# Reading side-chain swaps in a minibinder against thrombopoietin

The target is thrombopoietin from a fish of the Percomorphaceae. Its site is mostly helical, with short stretches of loop, and mixes hydrophobic, polar and charged side chains.

Target sequence: MALSRLLLLCMVASEVWDAETKPIDFVCNRAARRAMNVVAELESALSECSGLMTLSSPIQLPCPELHIASWESKSHQEQRGDIVASLKLLIEGVKVLKVLNLPTCGSSLLQRLEHNISNYMLIVTHLQLSGPVVSPSLSCVPRFTNSASTFLLKYNQLLIGKLERFMINLEDRCTAQ

Starting binder, a three-helix protein of 65 residues: SSDLKKFAKKLIIKILNDTSDEVIDELSEIIRKRYEKSNSEDSQQFLVRLIVILLFIRAEILEEQ

In silico complex, binder last:
């Protein structure tokens, strides 16, 4: 059953959606970006669960802080490297959160975040960008937290800051009207 | 695009609308796991294309609510 549904989806989608569908097409689709960004759910979870999500061991935070002048001076390759380094830490942190907080509120959100972060990782790493490739590296001194709410806040900061700014700056490559 | 493609997209969305968001997430995970095991650039590009299409389908489902 699951195999036949996957085959049907693949066959029909390959005929219905453009055969040239590429990662840049996700960047150009603001509705798809909105559907993947769970900002309202994150804000709700932070307000309802923050006091219950203290971790027994620390997890490393991403580097989401956006400094406009510094950011805009970077190449798209450098911006991607910064974002990918943060996404890698977010994937690892969500996996830890799922293990440590499994029976708490927010568990369905953590599963959704893991899928969304992983999909962003694939899309961002497969974007065709001009210029020399830059290896992922963190843009801040390593920082850690024992607070799940702090981790989720940093994830939201990455979404609305560096990641969104990066996507908007690539929209000039979109040919749709 | 043709009226037939618009009709086919609406039909796919209607079929998948009976399928939970969790199924779309599970399909994306299956695709990502295959991507991790793939050594072929062509296979990886195809799998990423499928991810993008799944995300478009999810967006269309949400817009029809």
């Amino acid at each position: 059953m699951a195999l036949s549904r996957l085959l049907l989806l693949c066959m029909v989608a390959s005929e219905v959606w453009d055969a040239e569908t590429k990662p840049i097409d996700f960047v150009c689709n603001r509705a798809a970006r909105r559907a993947m960004n769970v900002v309202a759910e994150l804000e709700s979870a932070l307000s309802e669960c923050s006091g219950l999500m203290t971790l027994s061991s620390p997890i490393q935070l991403p580097c989401p802080e956006l400094h406009i002048a510094s950011w805009e001076s970077k190449s798209h390759q450098e911006q991607r490297g910064d974002i990918v380094a943060s996404l890698k830490l977010l994937i690892e942190g969500v996996k830890v959160l799922k293990v440590l907080n499994l029976p708490t509120c927010g568990s369905s959100l953590l599963q959704r975040l893991e899928h969304n972060i992983s999909n962003y990782m694939l899309i961002v790493t497969h974007l065709q960008l001009s210029g020399p490739v830059v290896s992922p590296s963190l843009s801040c001194v390593p920082r850690f937290t024992n607070s799940a709410s702090t981790f989720l806040l940093k994830y939201n900061q990455l979404l609305i800051g560096k990641l969104e700014r990066f996507m908007i700056n690539l929209e000039d490559r979109c040919t749709a009207q | 695009s043709s009226d037939l493609k618009k009709f086919a997209k609406k039909l796919i969305i209607k079929i998948l609308n009976d399928t939970s968001d969790e199924v779309i997430d599970e399909l994306s995970e299956i695709i990502r796991k295959r991507y991790e095991k793939s050594n072929s650039e062509d296979s990886q590009q195809f799998l990423v294309r499928l991810i993008v299409i799944l995300l478009f389908i999810r967006a269309e489902i949400l817009e029809e609510q």

All structures and binding effects here are predicted by computation, and none is measured in a laboratory. Each design is built on and compared with the template, the best design so far. Swaps always name binder residues.

## K5E/A8Y/Y35E/V52Y

What do two new glutamates and two new tyrosines do?

Prediction: They are expected to impair binding severely. No reliable pose emerges. In the template, Y35 hydrogen-bonds to target H126, A8 meets target V16, and V52 rests on target T21 and F26. Crowding or the lost ring could be responsible.

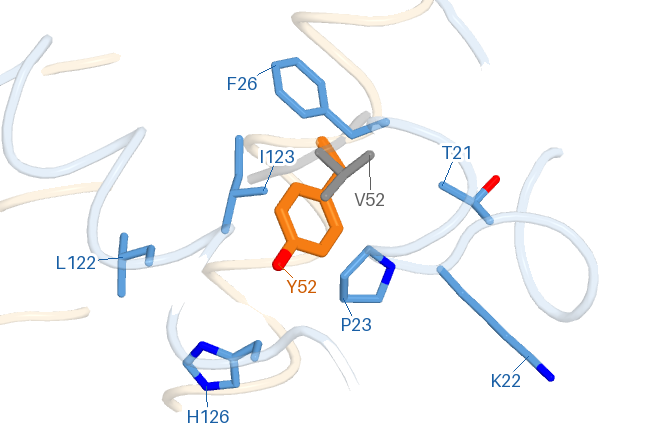
V52Y near target T21, F26 and I123, with the old side chain gray, the new one orange and target residues blue. These views use one predicted model apiece and draw its polar contacts as dashes; only those that persist from model to model count as bonds in the text.

## I12K

How does a lysine fare in helix 1?

Prediction: I12K is predicted to improve binding and becomes the template. Isoleucine lies against target V12, V16 and W17. In a shifted pose, lysine forms salt bridges with target E15 and D18 and a hydrogen bond with S14. Its positive charge plausibly suits this acidic patch.

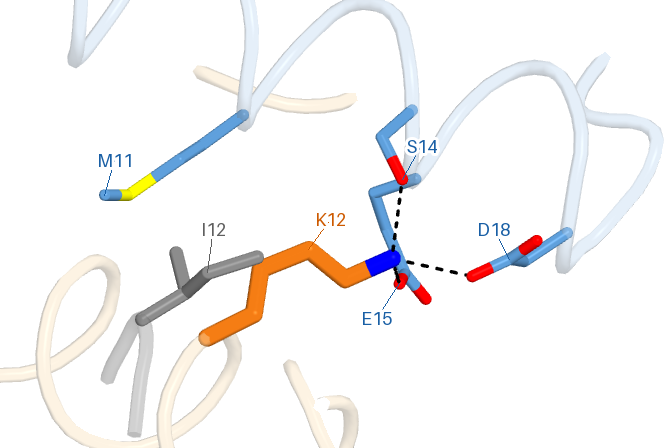
I12K with target M11, S14, E15 and D18, the old binder overlaid on the new pose.

## L27W/E41L/V48L/I51V

What about a set of hydrophobic replacements?

Prediction: Modelled binding is greatly impaired. V48 nestles among target P23, L122, I123 and H126, whereas the longer leucine loses I123. W27 gives up target L8, and the pose moves. Shape may matter more here than added hydrophobicity.

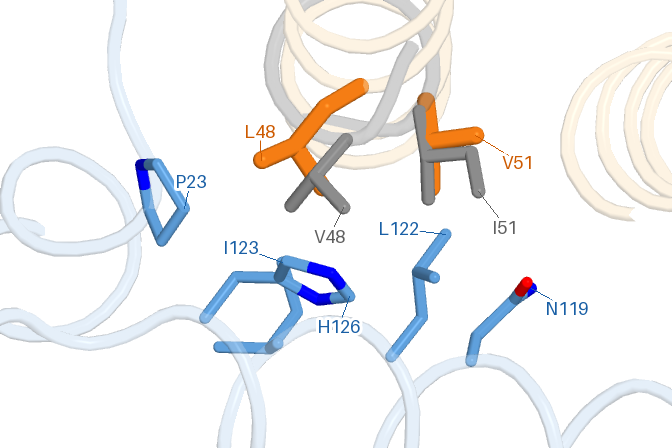
V48L/I51V beside target P23, N119, L122, I123 and H126.

## F46P

Can helix 3 take a proline?

Prediction: This swap is predicted to impair binding. Phenylalanine covers target A13 and V16, while proline makes no lasting contact. Proline also lacks the backbone hydrogen-bond donor a helix uses, which may add to the cost.

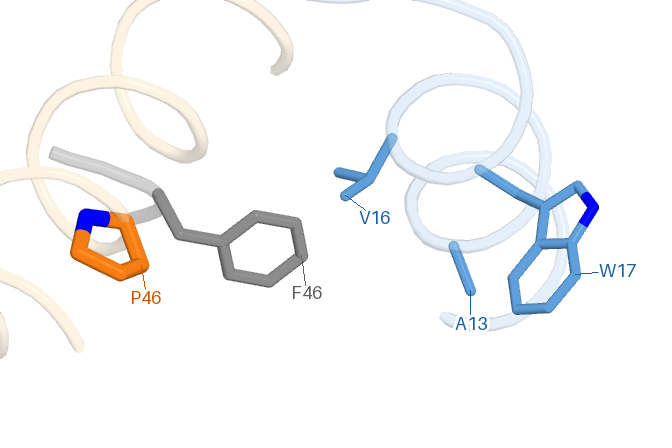
F46P near target A13, V16 and W17.

## E29P/Q45R/R49Y/I61Q

How do these swaps across helices 2 and 3 combine?

Prediction: Together they sharply impair computed binding. Y49 gains packing on target A13 and W17 but lacks arginine's hydrogen bond to the target T21 backbone. Position 45 moves from target P23 to W17 as the pose shifts. P29 may also strain helix 2.

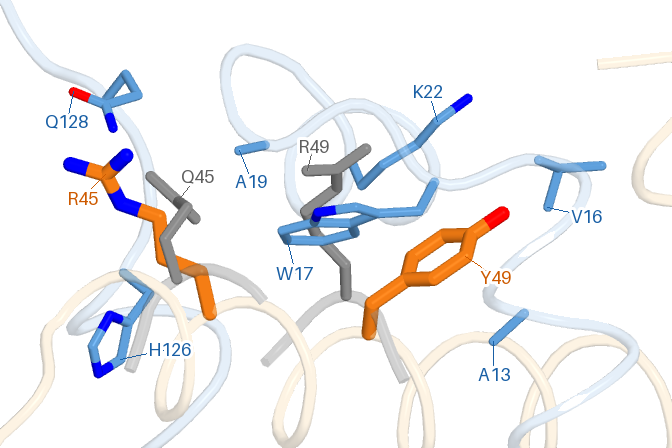
R49Y/Q45R with target A13, V16, W17 and K22.

## L16Y/D25S/E26M/L55D

What follows when two acids leave and another arrives?

Prediction: The design is expected to impair binding. L55 sits against target F26 and M36. Aspartate stays there and hydrogen-bonds to target N119, but charge in such oily surroundings is probably costly. M26 also forfeits a salt bridge with target R5.

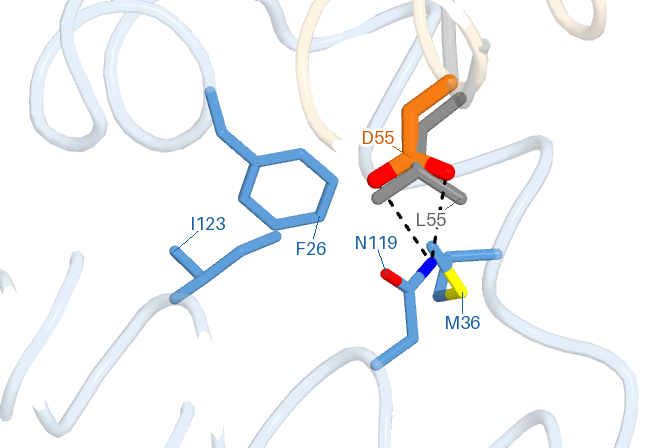
L55D among target F26, M36, N119 and I123.

## Y35H

Can histidine stand in for tyrosine in helix 2?

Prediction: Binding is impaired in the model. Both rings pack on target L122 and H126 and hydrogen-bond to H126, so the local contacts do not explain the result. Farther away, binder K12 loses its hold on target S14 and E15.

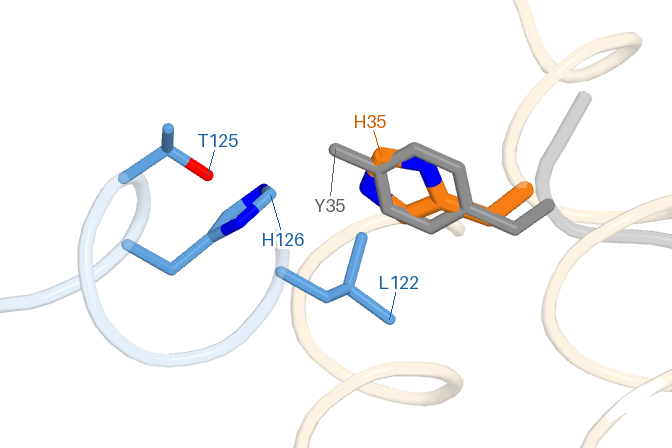
Y35H beside target L122, T125 and H126.

## L16F/Y35M/L50I/V52A

What happens with swaps in all three helices?

Prediction: This combination is predicted to impair binding. M35 loses target H126, and I50 loses target A13 and V16. A52 only grazes the T21, F26 and I123 patch that valine fills on the target. Thinner packing probably outweighs F16's new contact with target L8.

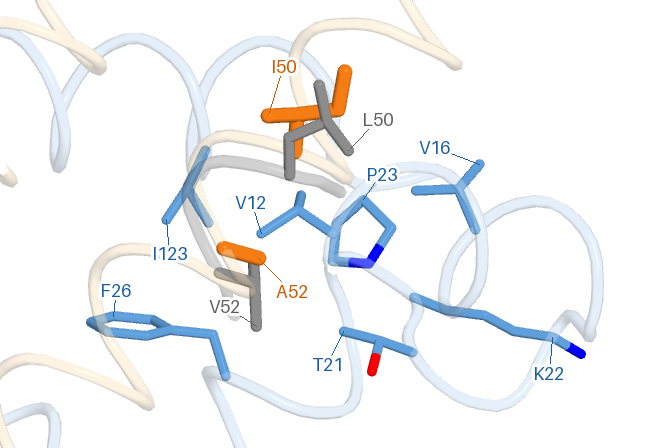
V52A/L50I with target V12, V16, T21, F26 and I123.

## A59E

Does a longer, acidic side chain matter late in helix 3?

Prediction: Expected binding is essentially unchanged, and the template stays. Glutamate reaches target A32 and A35, which alanine merely brushes, but gains no charged partner.

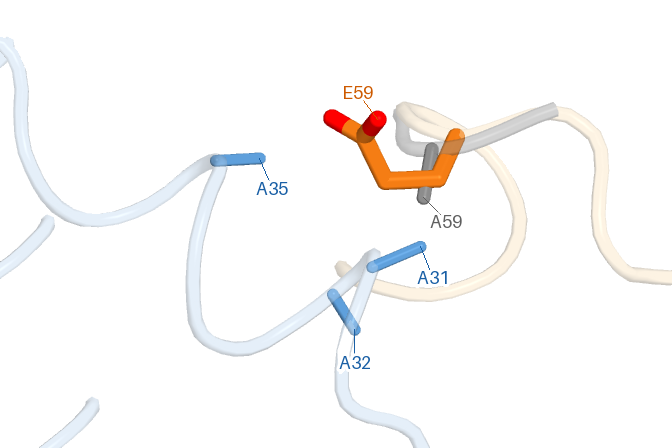
A59E next to target A31, A32 and A35.

## K12E/D21N/L27F/I61L

What if a charge reversal accompanies three milder swaps?

Prediction: Modelled binding holds about level, and the template stays. In a shifted pose, E12 trades lysine's salt bridges for packing on target L9 and V12. N21 reaches target R112, while F27 and L61 lose contact. Those salt bridges appear dispensable in this combination.

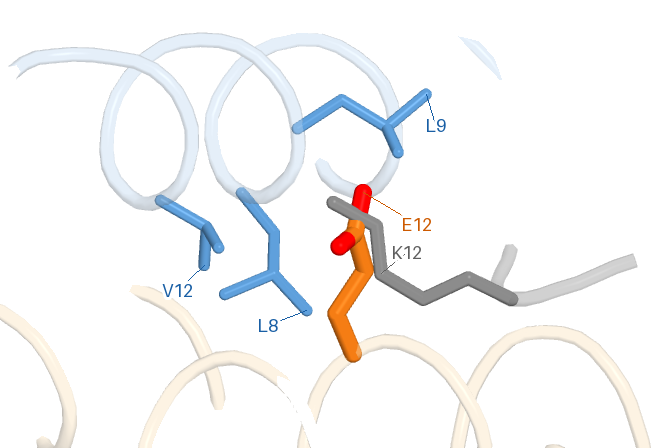
K12E near target L8, L9 and V12, the old binder overlaid on the new pose.

## D21S/V48E/R49K/R58L

How does this redistribution of charge fare?

Prediction: It is predicted to impair binding heavily. E48 loses valine's packing on target L122 and I123, a hydrophobic pair poorly suited to an acid. K49 keeps target V16 but drops the hydrogen bond to the target T21 backbone. Either loss could contribute.

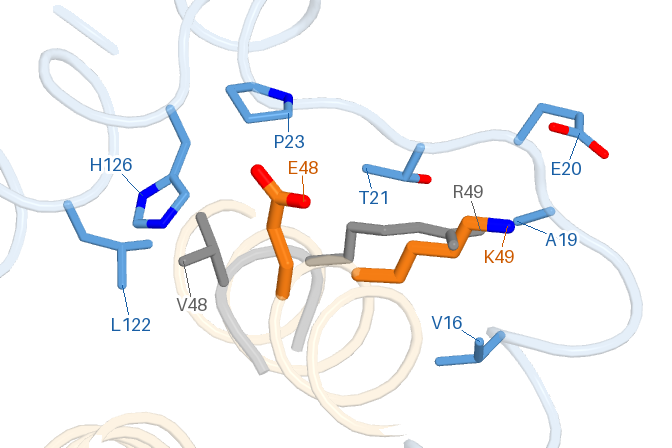
V48E/R49K with target V16, T21, P23, L122 and H126.

## D25W/E41H/Q45H/I51Y

What do four new rings bring?

Prediction: They impair computed binding. H45 hydrogen-bonds to target H126 and Y51 to target N119, while binder R32 loses its own bond to N119. Y51 may be competing with R32, and the added contacts bring no net gain.

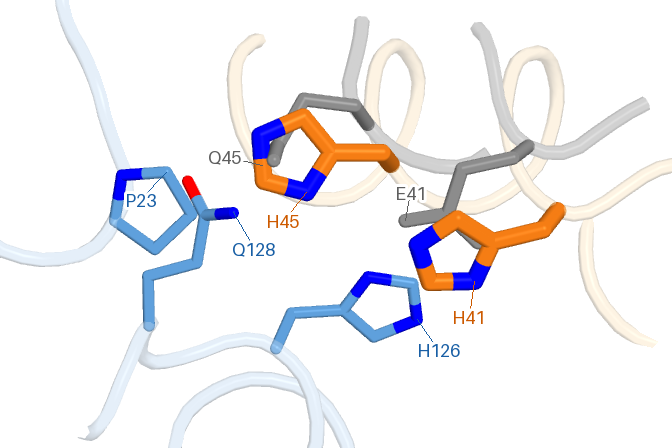
Q45H/E41H beside target P23, H126 and Q128.

## I61Q

What does this glutamine do by itself?

Prediction: No real change in binding is expected, and the template stays. Isoleucine's packing on target N29 and A32 disappears, while binder L62 picks up target A35. This swap alone therefore seems unable to explain the earlier E29P/Q45R/R49Y/I61Q result.

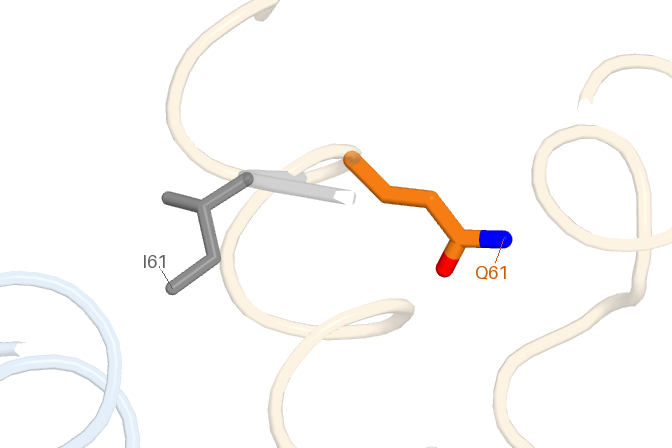
I61Q, the old binder overlaid on the new pose, with no target residue near enough to draw.

## D21V/I31T/Q44K/I51L

How does the binder respond to these swaps in helices 2 and 3?

Prediction: Computed binding stays about the same, so none is kept. L51 packs on target N119 and L122, while T31 loosens from target L9, perhaps an even trade. Positions 21 and 44 have little or no contact either way.

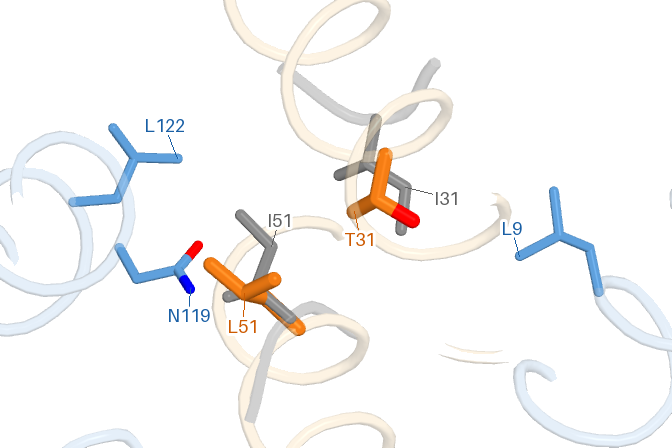
I51L/I31T with target L9, N119 and L122.

## L16T/S28V/I30H/L54I

What about a set rich in beta-branched residues?

Prediction: The model shows binding strongly impaired. T16 loses target M11 and H30 loses target M1, although I54 settles onto target V12. Besides the lost hydrophobic packing, threonine and valine, which branch close to the backbone, may weaken the helices.

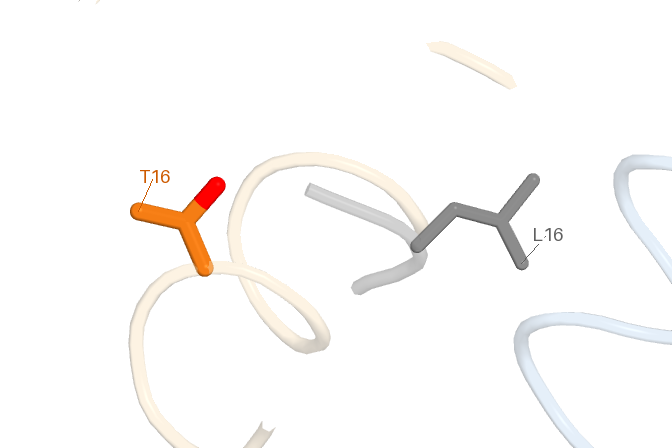
L16T, the old binder overlaid on the new pose, with no target residue near enough to draw.

## K9R/F56H/A59Q/E60R

How do these polar and basic replacements fare?

Prediction: The set is predicted to improve binding and becomes the template. R60 forms a salt bridge with target E15 and packs on V12 and V16, where glutamate had no steady contact. Q59 hydrogen-bonds to target N29, H56 retains target D25, F26 and N29, and R9 has no steady partner.

The pose shifts, bringing binder K12 and I15 onto target W17. The new polar pairings plausibly help, but no swap earns individual credit.

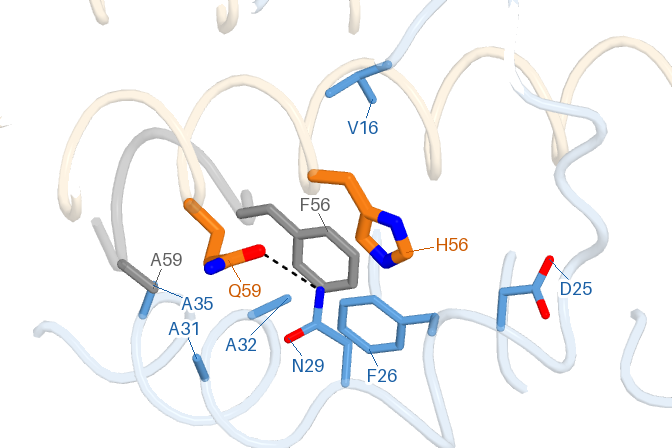
F56H/A59Q with target D25, F26, N29, A31 and A32.

## L11F

What does an aromatic ring do at this spot in helix 1?

Prediction: A large impairment of binding is expected. L11 packs on target W17, whereas phenylalanine meets target L7 in an altered pose. Binder K12 and I15 also leave W17, suggesting that the bigger ring disrupts the whole cluster.

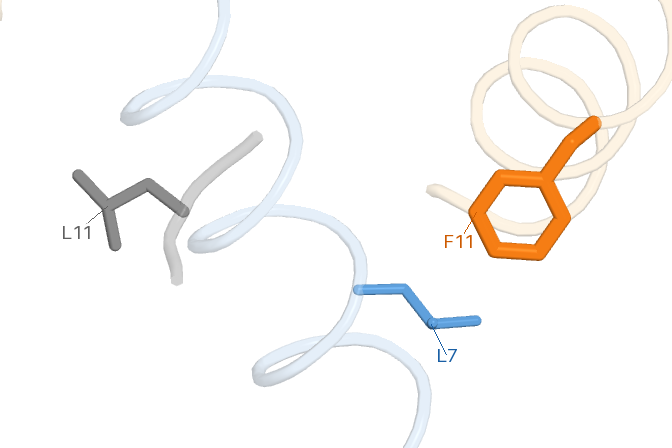
L11F near target L7, the old binder overlaid on the new pose.

## What this target wants from a binder

The best design carries I12K and K9R/F56H/A59Q/E60R. It is predicted to bind far better than the start, with a confidently modelled interface.

Final sequence: SSDLKKFARKLKIKILNDTSDEVIDELSEIIRKRYEKSNSEDSQQFLVRLIVILLHIRQRILEEQ

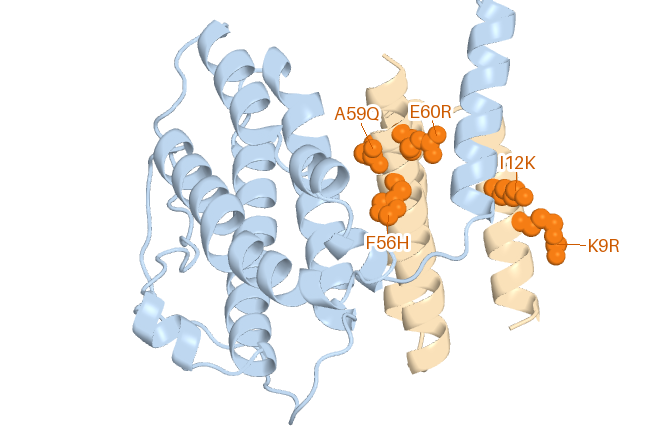
The final complex, with the target pale blue, the binder pale orange and the changed side chains as orange spheres.

The predictions favor well-fitted hydrophobic side chains at the center: binder V48, V52 and L55 against target P23, F26, M36, L122 and I123, and binder L11 and I15 against target W17. They also favor tyrosine at binder position 35, facing target H126, and retaining F46.

Around that center, they favor complementary polar groups. Binder K12 and R60 pair with target D18 and E15, and binder D21 and D25 with target R112. Binder R32 hydrogen-bonds to target H115 and N119, R49 to the target T21 backbone, and Q59 to target N29.

The predictions argue against phenylalanine at binder position 11, histidine at 35 and proline at 46. Less certainly, because these swaps come in groups, they disfavor acids at 48 or 55, resizing V48 or V52, and replacing R49.